# Refining a nanobody against L-rhamnose mutarotase

The target is bacterial L-rhamnose mutarotase, an enzyme that interconverts the two anomers of the sugar rhamnose.

Target sequence: MKRKASIMFVHQDKYEEYKQRHDDIWPEMAEALKAHGAHHYSIFLDEETGRLFAYLEIEDEEKWRKMADTEVCQRWWKSMAPLMKTNSDFSPVAIDLKEVFYLD

The binder is a 117-residue nanobody with this starting sequence: QVQLQESGGGLVEAGGSLRLSCLGSGLEDFTGTVGWFRQAPGKEREFVASIGYDGGSTNYADSVKGRFTISRDNAKNTVYLQMSSLKPEDTAVYYCAGGGKGSGLVWGQGTQVTVSS

Modelled complex:
Amino acid sequence: MKRKASIMFVHQDKYEEYKQRHDDIWPEMAEALKAHGAHHYSIFLDEETGRLFAYLEIEDEEKWRKMADTEVCQRWWKSMAPLMKTNSDFSPVAIDLKEVFYLD
Amino acid sequence: QVQLQESGGGLVEAGGSLRLSCLGSGLEDFTGTVGWFRQAPGKEREFVASIGYDGGSTNYADSVKGRFTISRDNAKNTVYLQMSSLKPEDTAVYYCAGGGKGSGLVWGQGTQVTVSS
Repeated sequence: MKRKASIMFVHQDKYEEYKQRHDDIWPEMAEALKAHGAHHYSIFLDEETGRLFAYLEIEDEEKWRKMADTEVCQRWWKSMAPLMKTNSDFSPVAIDLKEVFYLD
Repeated sequence: QVQLQESGGGLVEAGGSLRLSCLGSGLEDFTGTVGWFRQAPGKEREFVASIGYDGGSTNYADSVKGRFTISRDNAKNTVYLQMSSLKPEDTAVYYCAGGGKGSGLVWGQGTQVTVSS
């Protein structure tokens, strides 16, 4: 499996709602993530800056890339867009991070 | 923790109807989006329908649109799947699922639906 990390941005007045939406994740969204090979998906919030640090492990890069094209993912992005910085297609603004250390 | 239990499955002839129920119980209110899924023998589990807590946020798989209706009664902590115009290809074990707050989804045990021709 390949490790992936990124930074996204939640609006400062939306921290609690961001957490509640994920605590209450749509069953079809959770199933779609698993079907596209995602594992150990964690999102951490820096409350001082509104930065969200996402970490996950993926089975396959091409399989994972197709997640964005799913109807459920696009509905999820649209539903989350008021809480965070998004691109014009409602995808989250994200900074991909480079892995610089790993210890098992 | 929320526990989910399905009921209402059975044997029905093609063109018939069944109503499935998903009862939530446990220490916390059953307040999240709930989905129905189904799994036929030898096939992968597939999404059927989902409903948000307010009852107005529904979504359906294309294969069941116009035939199935999802609803909920929050006073009874129950989500329903009304299935109509049933076809043999609807034969499956039907599961309900909801959010597990960091533990993935909470699943029911499943209820068998068999549609005979």

Numbering is sequential along each chain and follows no antibody scheme. The target site comprises Asp23, Pro27, Glu28, Ala30, Glu31, Lys34 and Arg75 in helices, and Asp24, Ile25 and Trp26 in a loop. The nanobody meets it with its framework and its three binding loops, CDR1, CDR2 and CDR3.

Every structure and binding outcome here comes from computation, with nothing measured. Each trial makes replacements in the nanobody's running best, which changes only when a variant is predicted to improve on it.

## 1. Is the Gly35 to Asp variant worth synthesizing for tighter binding?

No, it is predicted to bind far worse. Gly35, in CDR1, only grazes the target's Pro27, and the variant has no reliable bound pose. Aspartate probably crowds this spot and brings negative charge near the target's Glu28.

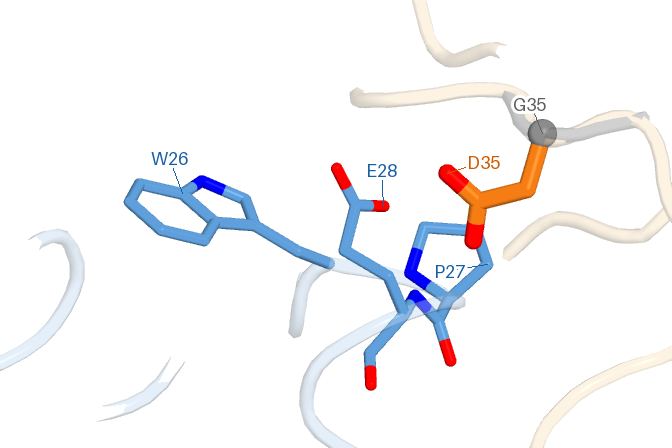
Gly35 to Asp, overlaid on the earlier pose near the target's Trp26, Pro27 and Glu28, with the old side chain gray, the new one orange and target residues blue. Each close-up shows one of several predicted models, with close polar atoms joined by dashes; the text goes by what most predictions agree on, which may be fewer bonds.

## 2. Is the Gly98 to Thr variant a weaker or stronger partner for the target?

Stronger, by prediction, and it becomes the running best. Both residues at this CDR3 position just brush the target's Pro27, but the binder's Lys101 gains a salt bridge to the target's Asp24. Threonine is less flexible than glycine and may help by steadying the loop.

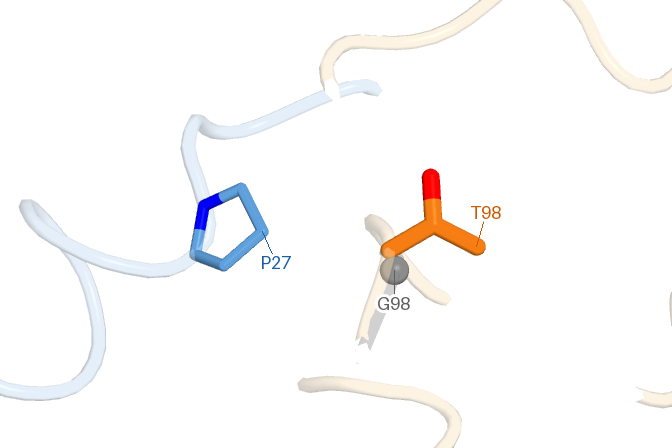
Gly98 to Thr, with the target's Pro27.

## 3. With Thr33 to Leu and Gly102 to Arg, is the nanobody a tighter or looser binder?

Much looser, in the model. Thr33 in CDR1 rests against the target's Trp26 and Pro27, while the backbone of Gly102 in CDR3 hydrogen-bonds to the target's Asp23. The variant yields no dependable pose, and neither replacement can be blamed individually.

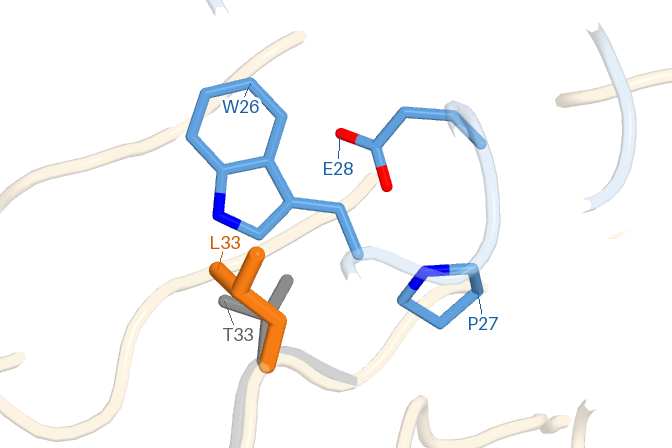
Thr33 to Leu, overlaid on the earlier pose near the target's Trp26, Pro27 and Glu28.

## 4. Following Lys101 to Thr, how does binding compare with the running best?

It is predicted to be far worse. Lys101 in CDR3 lies against the target's Asp23, shares a backbone hydrogen bond with it and forms the salt bridge to Asp24. With threonine, no convincing complex emerges. This design may rely on a long, positive side chain beside the two aspartates.

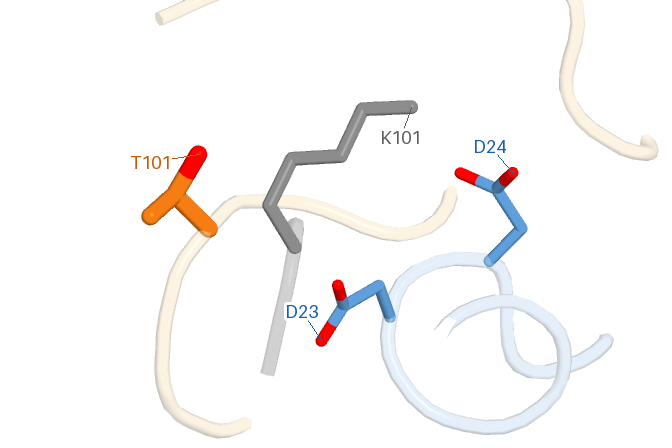
Lys101 to Thr, overlaid on the earlier pose near the target's Asp23 and Asp24.

## 5. Would Gly102 to Ser help or hurt the interaction?

Hurt, the model suggests. Serine loses glycine's backbone hydrogen bond to the target's Asp23, and the binder's Lys101 loses its own. The binder's Asn59 and Ala97 also give up contacts, though Thr33 gains hydrogen bonds to the target's Asp24. CDR3 may need a backbone shape here that glycine adopts most easily.

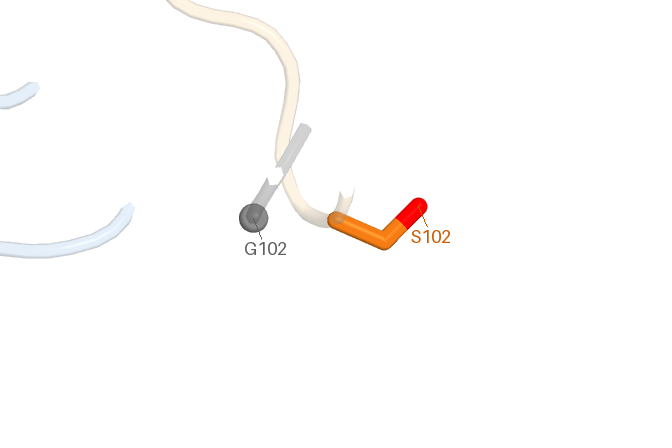
Gly102 to Ser, with the old binder overlaid on the new pose and no target residue near enough to draw.

## 6. Is a variant with Thr31 to Asn and Gly32 to Asn worth making for tighter binding?

No, it is expected to bind worse. Both original CDR1 residues skim the target's Asp24. Afterward, Asn31 has no lasting contact and Asn32 skims Asp23 and Asp24. The binder's Thr33 gains hydrogen bonds to Asp24 but leaves the target's Trp26, and its Asn59 trades the target's Arg75 for Glu28. The new bonds apparently do not repay the losses.

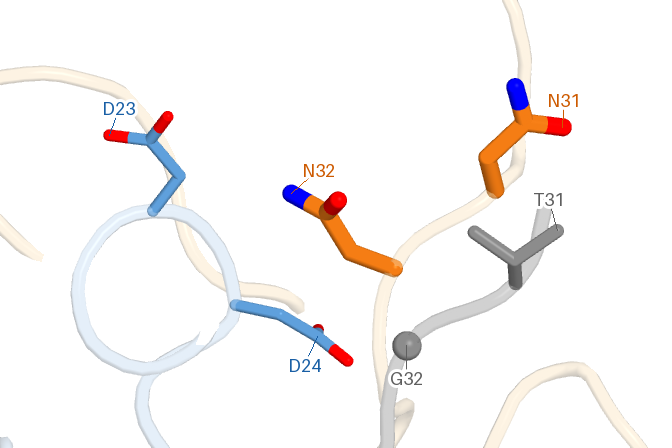
Thr31 to Asn and Gly32 to Asn, with the target's Asp23 and Asp24.

## 7. Does Thr98 to Asn make a weaker or stronger partner?

Weaker, it appears from the prediction. The light touch on the target's Pro27 disappears, as does the binder's Ala97 packing there. Its Lys101 loses both the salt bridge and the backbone bond, while Thr33 gains a bond to the target's Asp24. Asparagine may support CDR3 less well than compact, branched threonine.

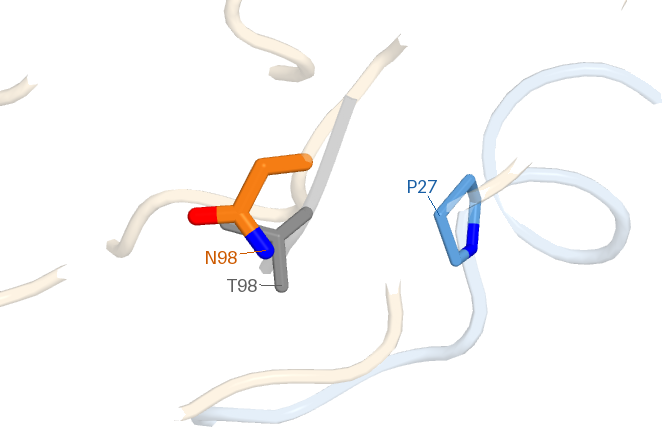
Thr98 to Asn, with the target's Pro27.

## 8. Relative to the running best, is the Ser50 to Asn variant tighter or looser?

Far looser, as computed. Ser50 in CDR2 hydrogen-bonds to the target's Glu28, and the variant finds no trustworthy pose. Asparagine can also donate hydrogen bonds, so its greater size or different geometry is the likelier problem.

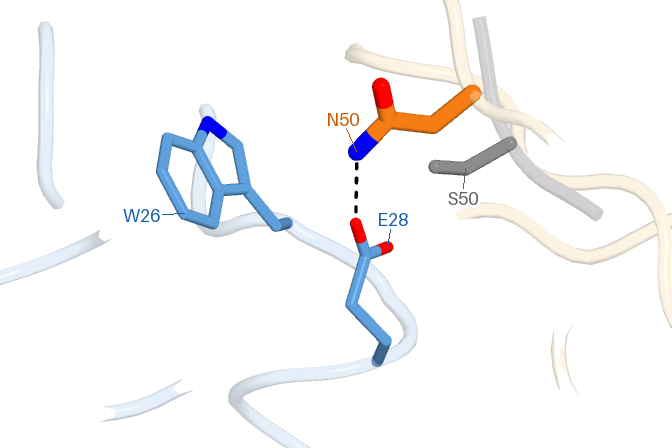
Ser50 to Asn, with the target's Trp26 and Glu28.

## 9. Following Val34 to Met, how does the binder compare?

Its predicted binding is far worse. Val34 in CDR1 has only slight contact with the target's Pro27, yet methionine leaves the pose uncertain. The contacts do not explain so large an effect.

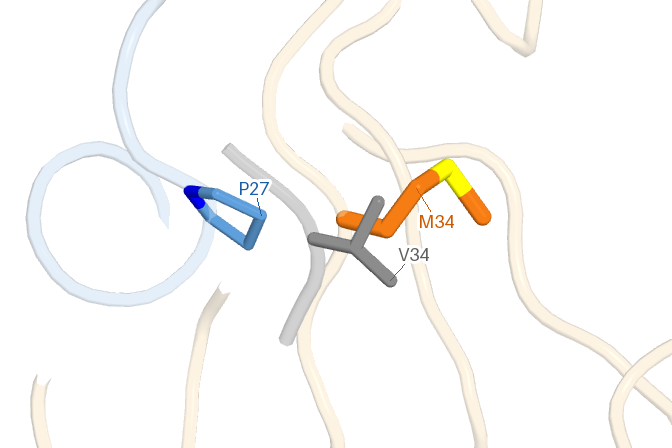
Val34 to Met, with the target's Pro27.

## 10. Would Thr33 to His help or hurt?

Help, according to the model, and this is the new running best. Histidine keeps threonine's packing against the target's Trp26 and Pro27. It also lies against Asp24 and hydrogen-bonds to it, with both backbone and side-chain atoms involved. A polar ring plausibly suits this spot because it can pack and bond at once.

The gain comes although the binder's Ala97 loses its packing and Lys101 loses its salt bridge and backbone bond, so those contacts are not indispensable.

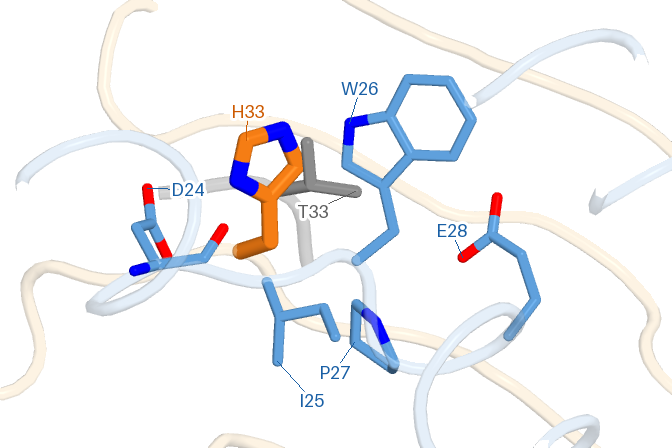
Thr33 to His, with the target's Asp24, Ile25, Trp26, Pro27 and Glu28.

## 11. With His33 in place, is Val34 to Met worth synthesizing for tighter binding?

No, the prediction is for worse binding. This time there is a pose, in which methionine grazes the target's Pro27 just as valine does. The contacts show no cause, but this position usually faces a nanobody's core, so methionine may disturb the support for CDR1.

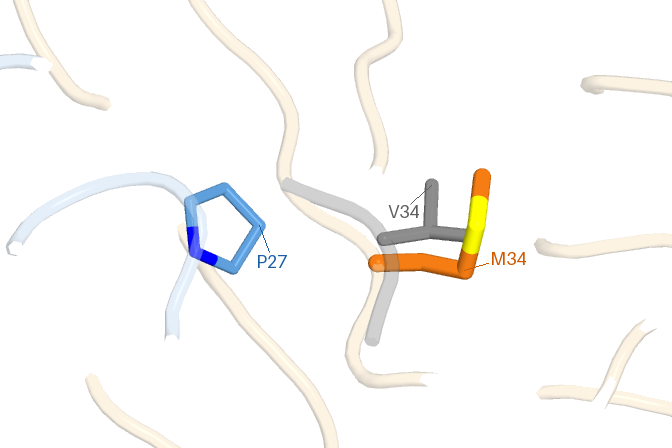
Val34 to Met, with the target's Pro27.

## 12. Is the Gly32 to Trp variant a weaker or stronger partner?

Weaker, in the computed comparison. Despite its large ring, tryptophan makes only the same marginal contact with the target's Asp24. Both variants that replace this glycine fare worse, so CDR1 may benefit from its flexibility.

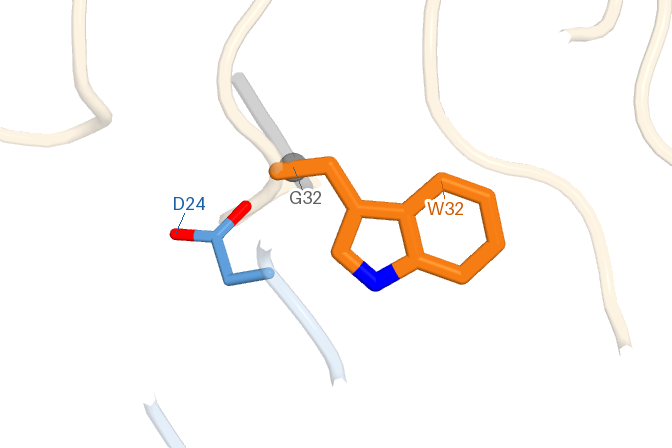
Gly32 to Trp, with the target's Asp24.

## 13. Does Leu105 to Phe give a tighter or looser binder?

A much looser one, by prediction. Both side chains at this CDR3 position sit against the target's Pro27 and Ala30, and the only contact lost is the binder's Asn59 packing against the target's Arg75. That hardly explains the drop, though a rigid ring may fit this helix surface less well than leucine.

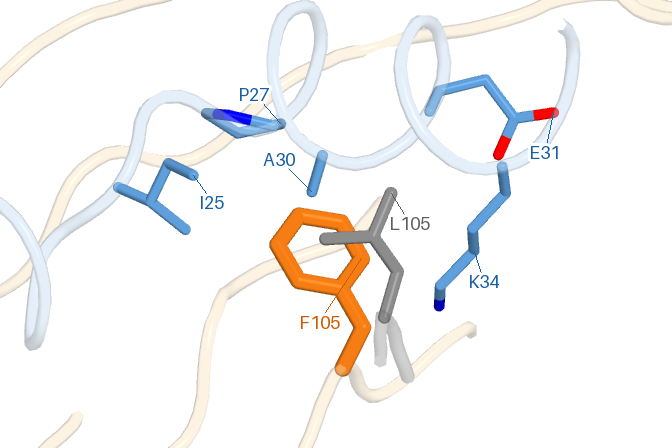
Leu105 to Phe, with the target's Ile25, Pro27, Ala30, Glu31 and Lys34.

## 14. Following Tyr53 to Gly and Gly99 to Ala, how does binding compare?

It is predicted to be better, and both replacements enter the running best. Position 53 in CDR2 has no consistent target contact before or after. In CDR3, Ala99 now packs against the target's Asp24, where glycine had no lasting contact. The binder's His33 gains a hydrogen bond to the target's Trp26 but leaves Pro27, and its Arg45 comes near the target's like-charged Lys34. Alanine's methyl group may fill a small gap, but neither replacement is tested alone.

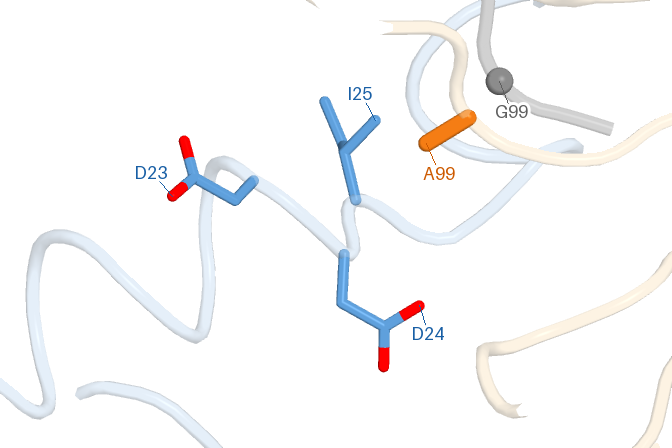
Gly99 to Ala, with the target's Asp23, Asp24 and Ile25.

## 15. Would Ala97 to Arg with Thr98 to Ile help or hurt?

Hurt greatly, the model indicates. Both original CDR3 residues lightly touch the target's Pro27, and the variant has no credible pose. Extra bulk may crowd the base of the loop, though the two effects cannot be separated.

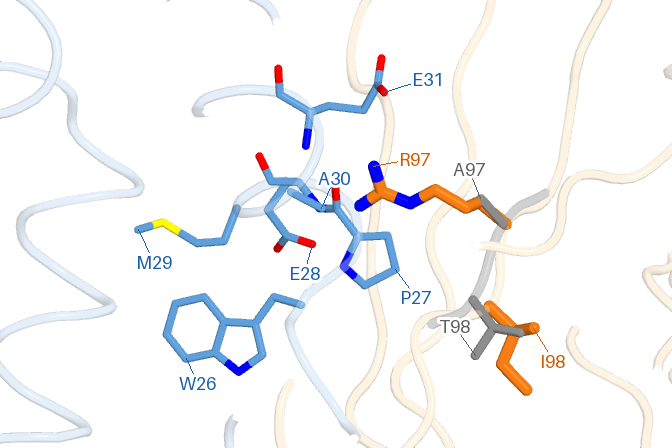
Ala97 to Arg and Thr98 to Ile, overlaid on the earlier pose near the target's Trp26 through Glu31.

## 16. Is Leu105 to Pro worth making for tighter binding?

No, it is expected to bind worse. Leucine now covers the target's Pro27, Ala30 and Glu31, whereas proline shifts along the helix to Ala30, Glu31 and Lys34. The binder's His33 gains contacts, but Ala99 moves from the target's Asp24 to Ile25, and Asn59 loses its hydrogen bond to the target's Arg75. Proline's short, constrained ring may reseat CDR3 less favorably.

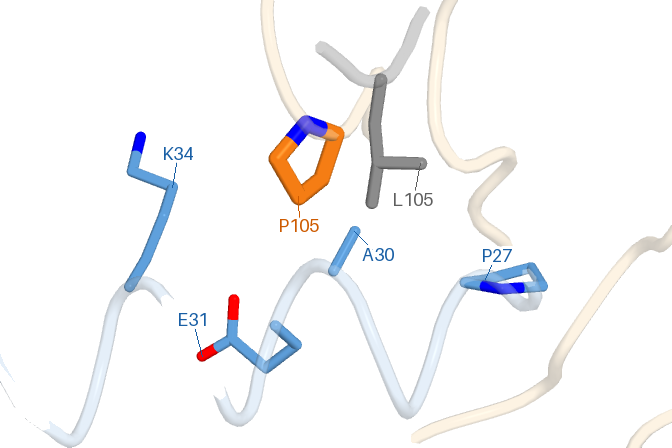
Leu105 to Pro, with the target's Pro27, Ala30, Glu31 and Lys34.

## 17. Do Ser50 to Trp and Leu105 to Met make a weaker or stronger partner?

A far weaker one, as modelled. Trp50 still hydrogen-bonds to the target's Glu28 and adds packing against Trp26, Pro27 and Glu28. Met105 keeps Pro27 and Ala30 but loses Glu31. The binder's Phe37 comes off Glu28, and its Asn59 switches its hydrogen bond from the target's Arg75 to Glu28. Tryptophan may wedge the surfaces apart, but either replacement could be responsible.

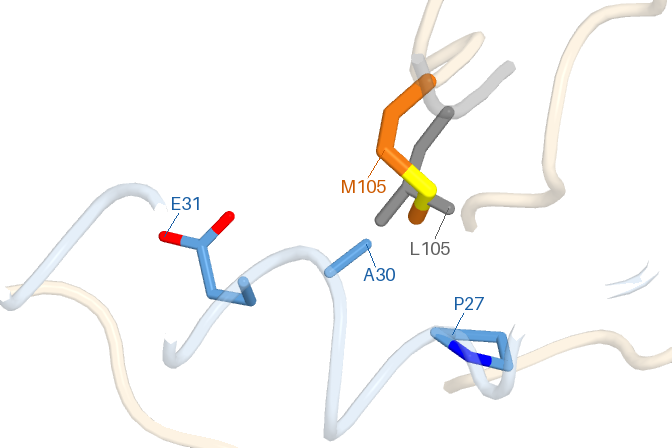
Leu105 to Met, with the target's Pro27, Ala30 and Glu31.

## What does this target want from a binder?

The best design overall comes from trial 14 and carries Thr33 to His, Tyr53 to Gly, Gly98 to Thr and Gly99 to Ala. It is predicted to bind far better than the starting nanobody, with a confidently modelled interface.

Final sequence: QVQLQESGGGLVEAGGSLRLSCLGSGLEDFTGHVGWFRQAPGKEREFVASIGGDGGSTNYADSVKGRFTISRDNAKNTVYLQMSSLKPEDTAVYYCATAGKGSGLVWGQGTQVTVSS

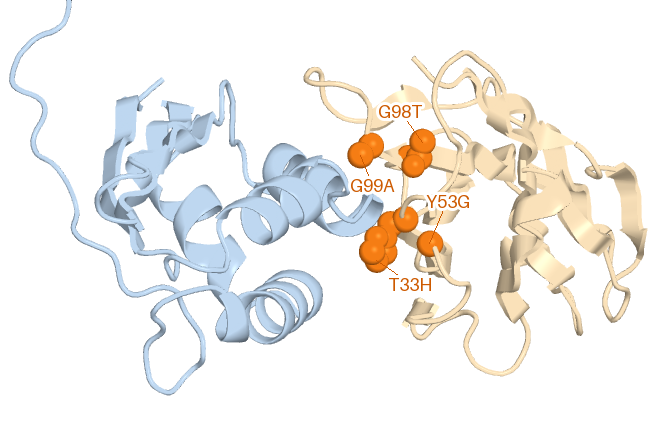
The final complex, with the target pale blue, the binder pale orange and side chains that differ from the start as orange spheres.

At the target's Asp24 and Trp26, the predictions favor a polar ring that both packs and hydrogen-bonds, supplied by the binder's His33, with small Ala99 also against Asp24. Along the target's Pro27 to Glu31, they favor nonpolar cover from Leu105 and the framework's Phe37, Phe47 and Trp107. The best design also pairs the binder's small Ser50 with the target's Glu28, its positive Arg45 with Glu31, and its polar Asn59 with Arg75, although the framework residues and Asn59 are never varied.

Within the binder, the predictions favor Thr98 and keeping Val34, Lys101 and the glycines at 32, 35 and 102. They argue against extra bulk at 50 or the base of CDR3, negative charge at 35, and rings in place of Leu105. Additional contacts alone do not guarantee better predicted binding.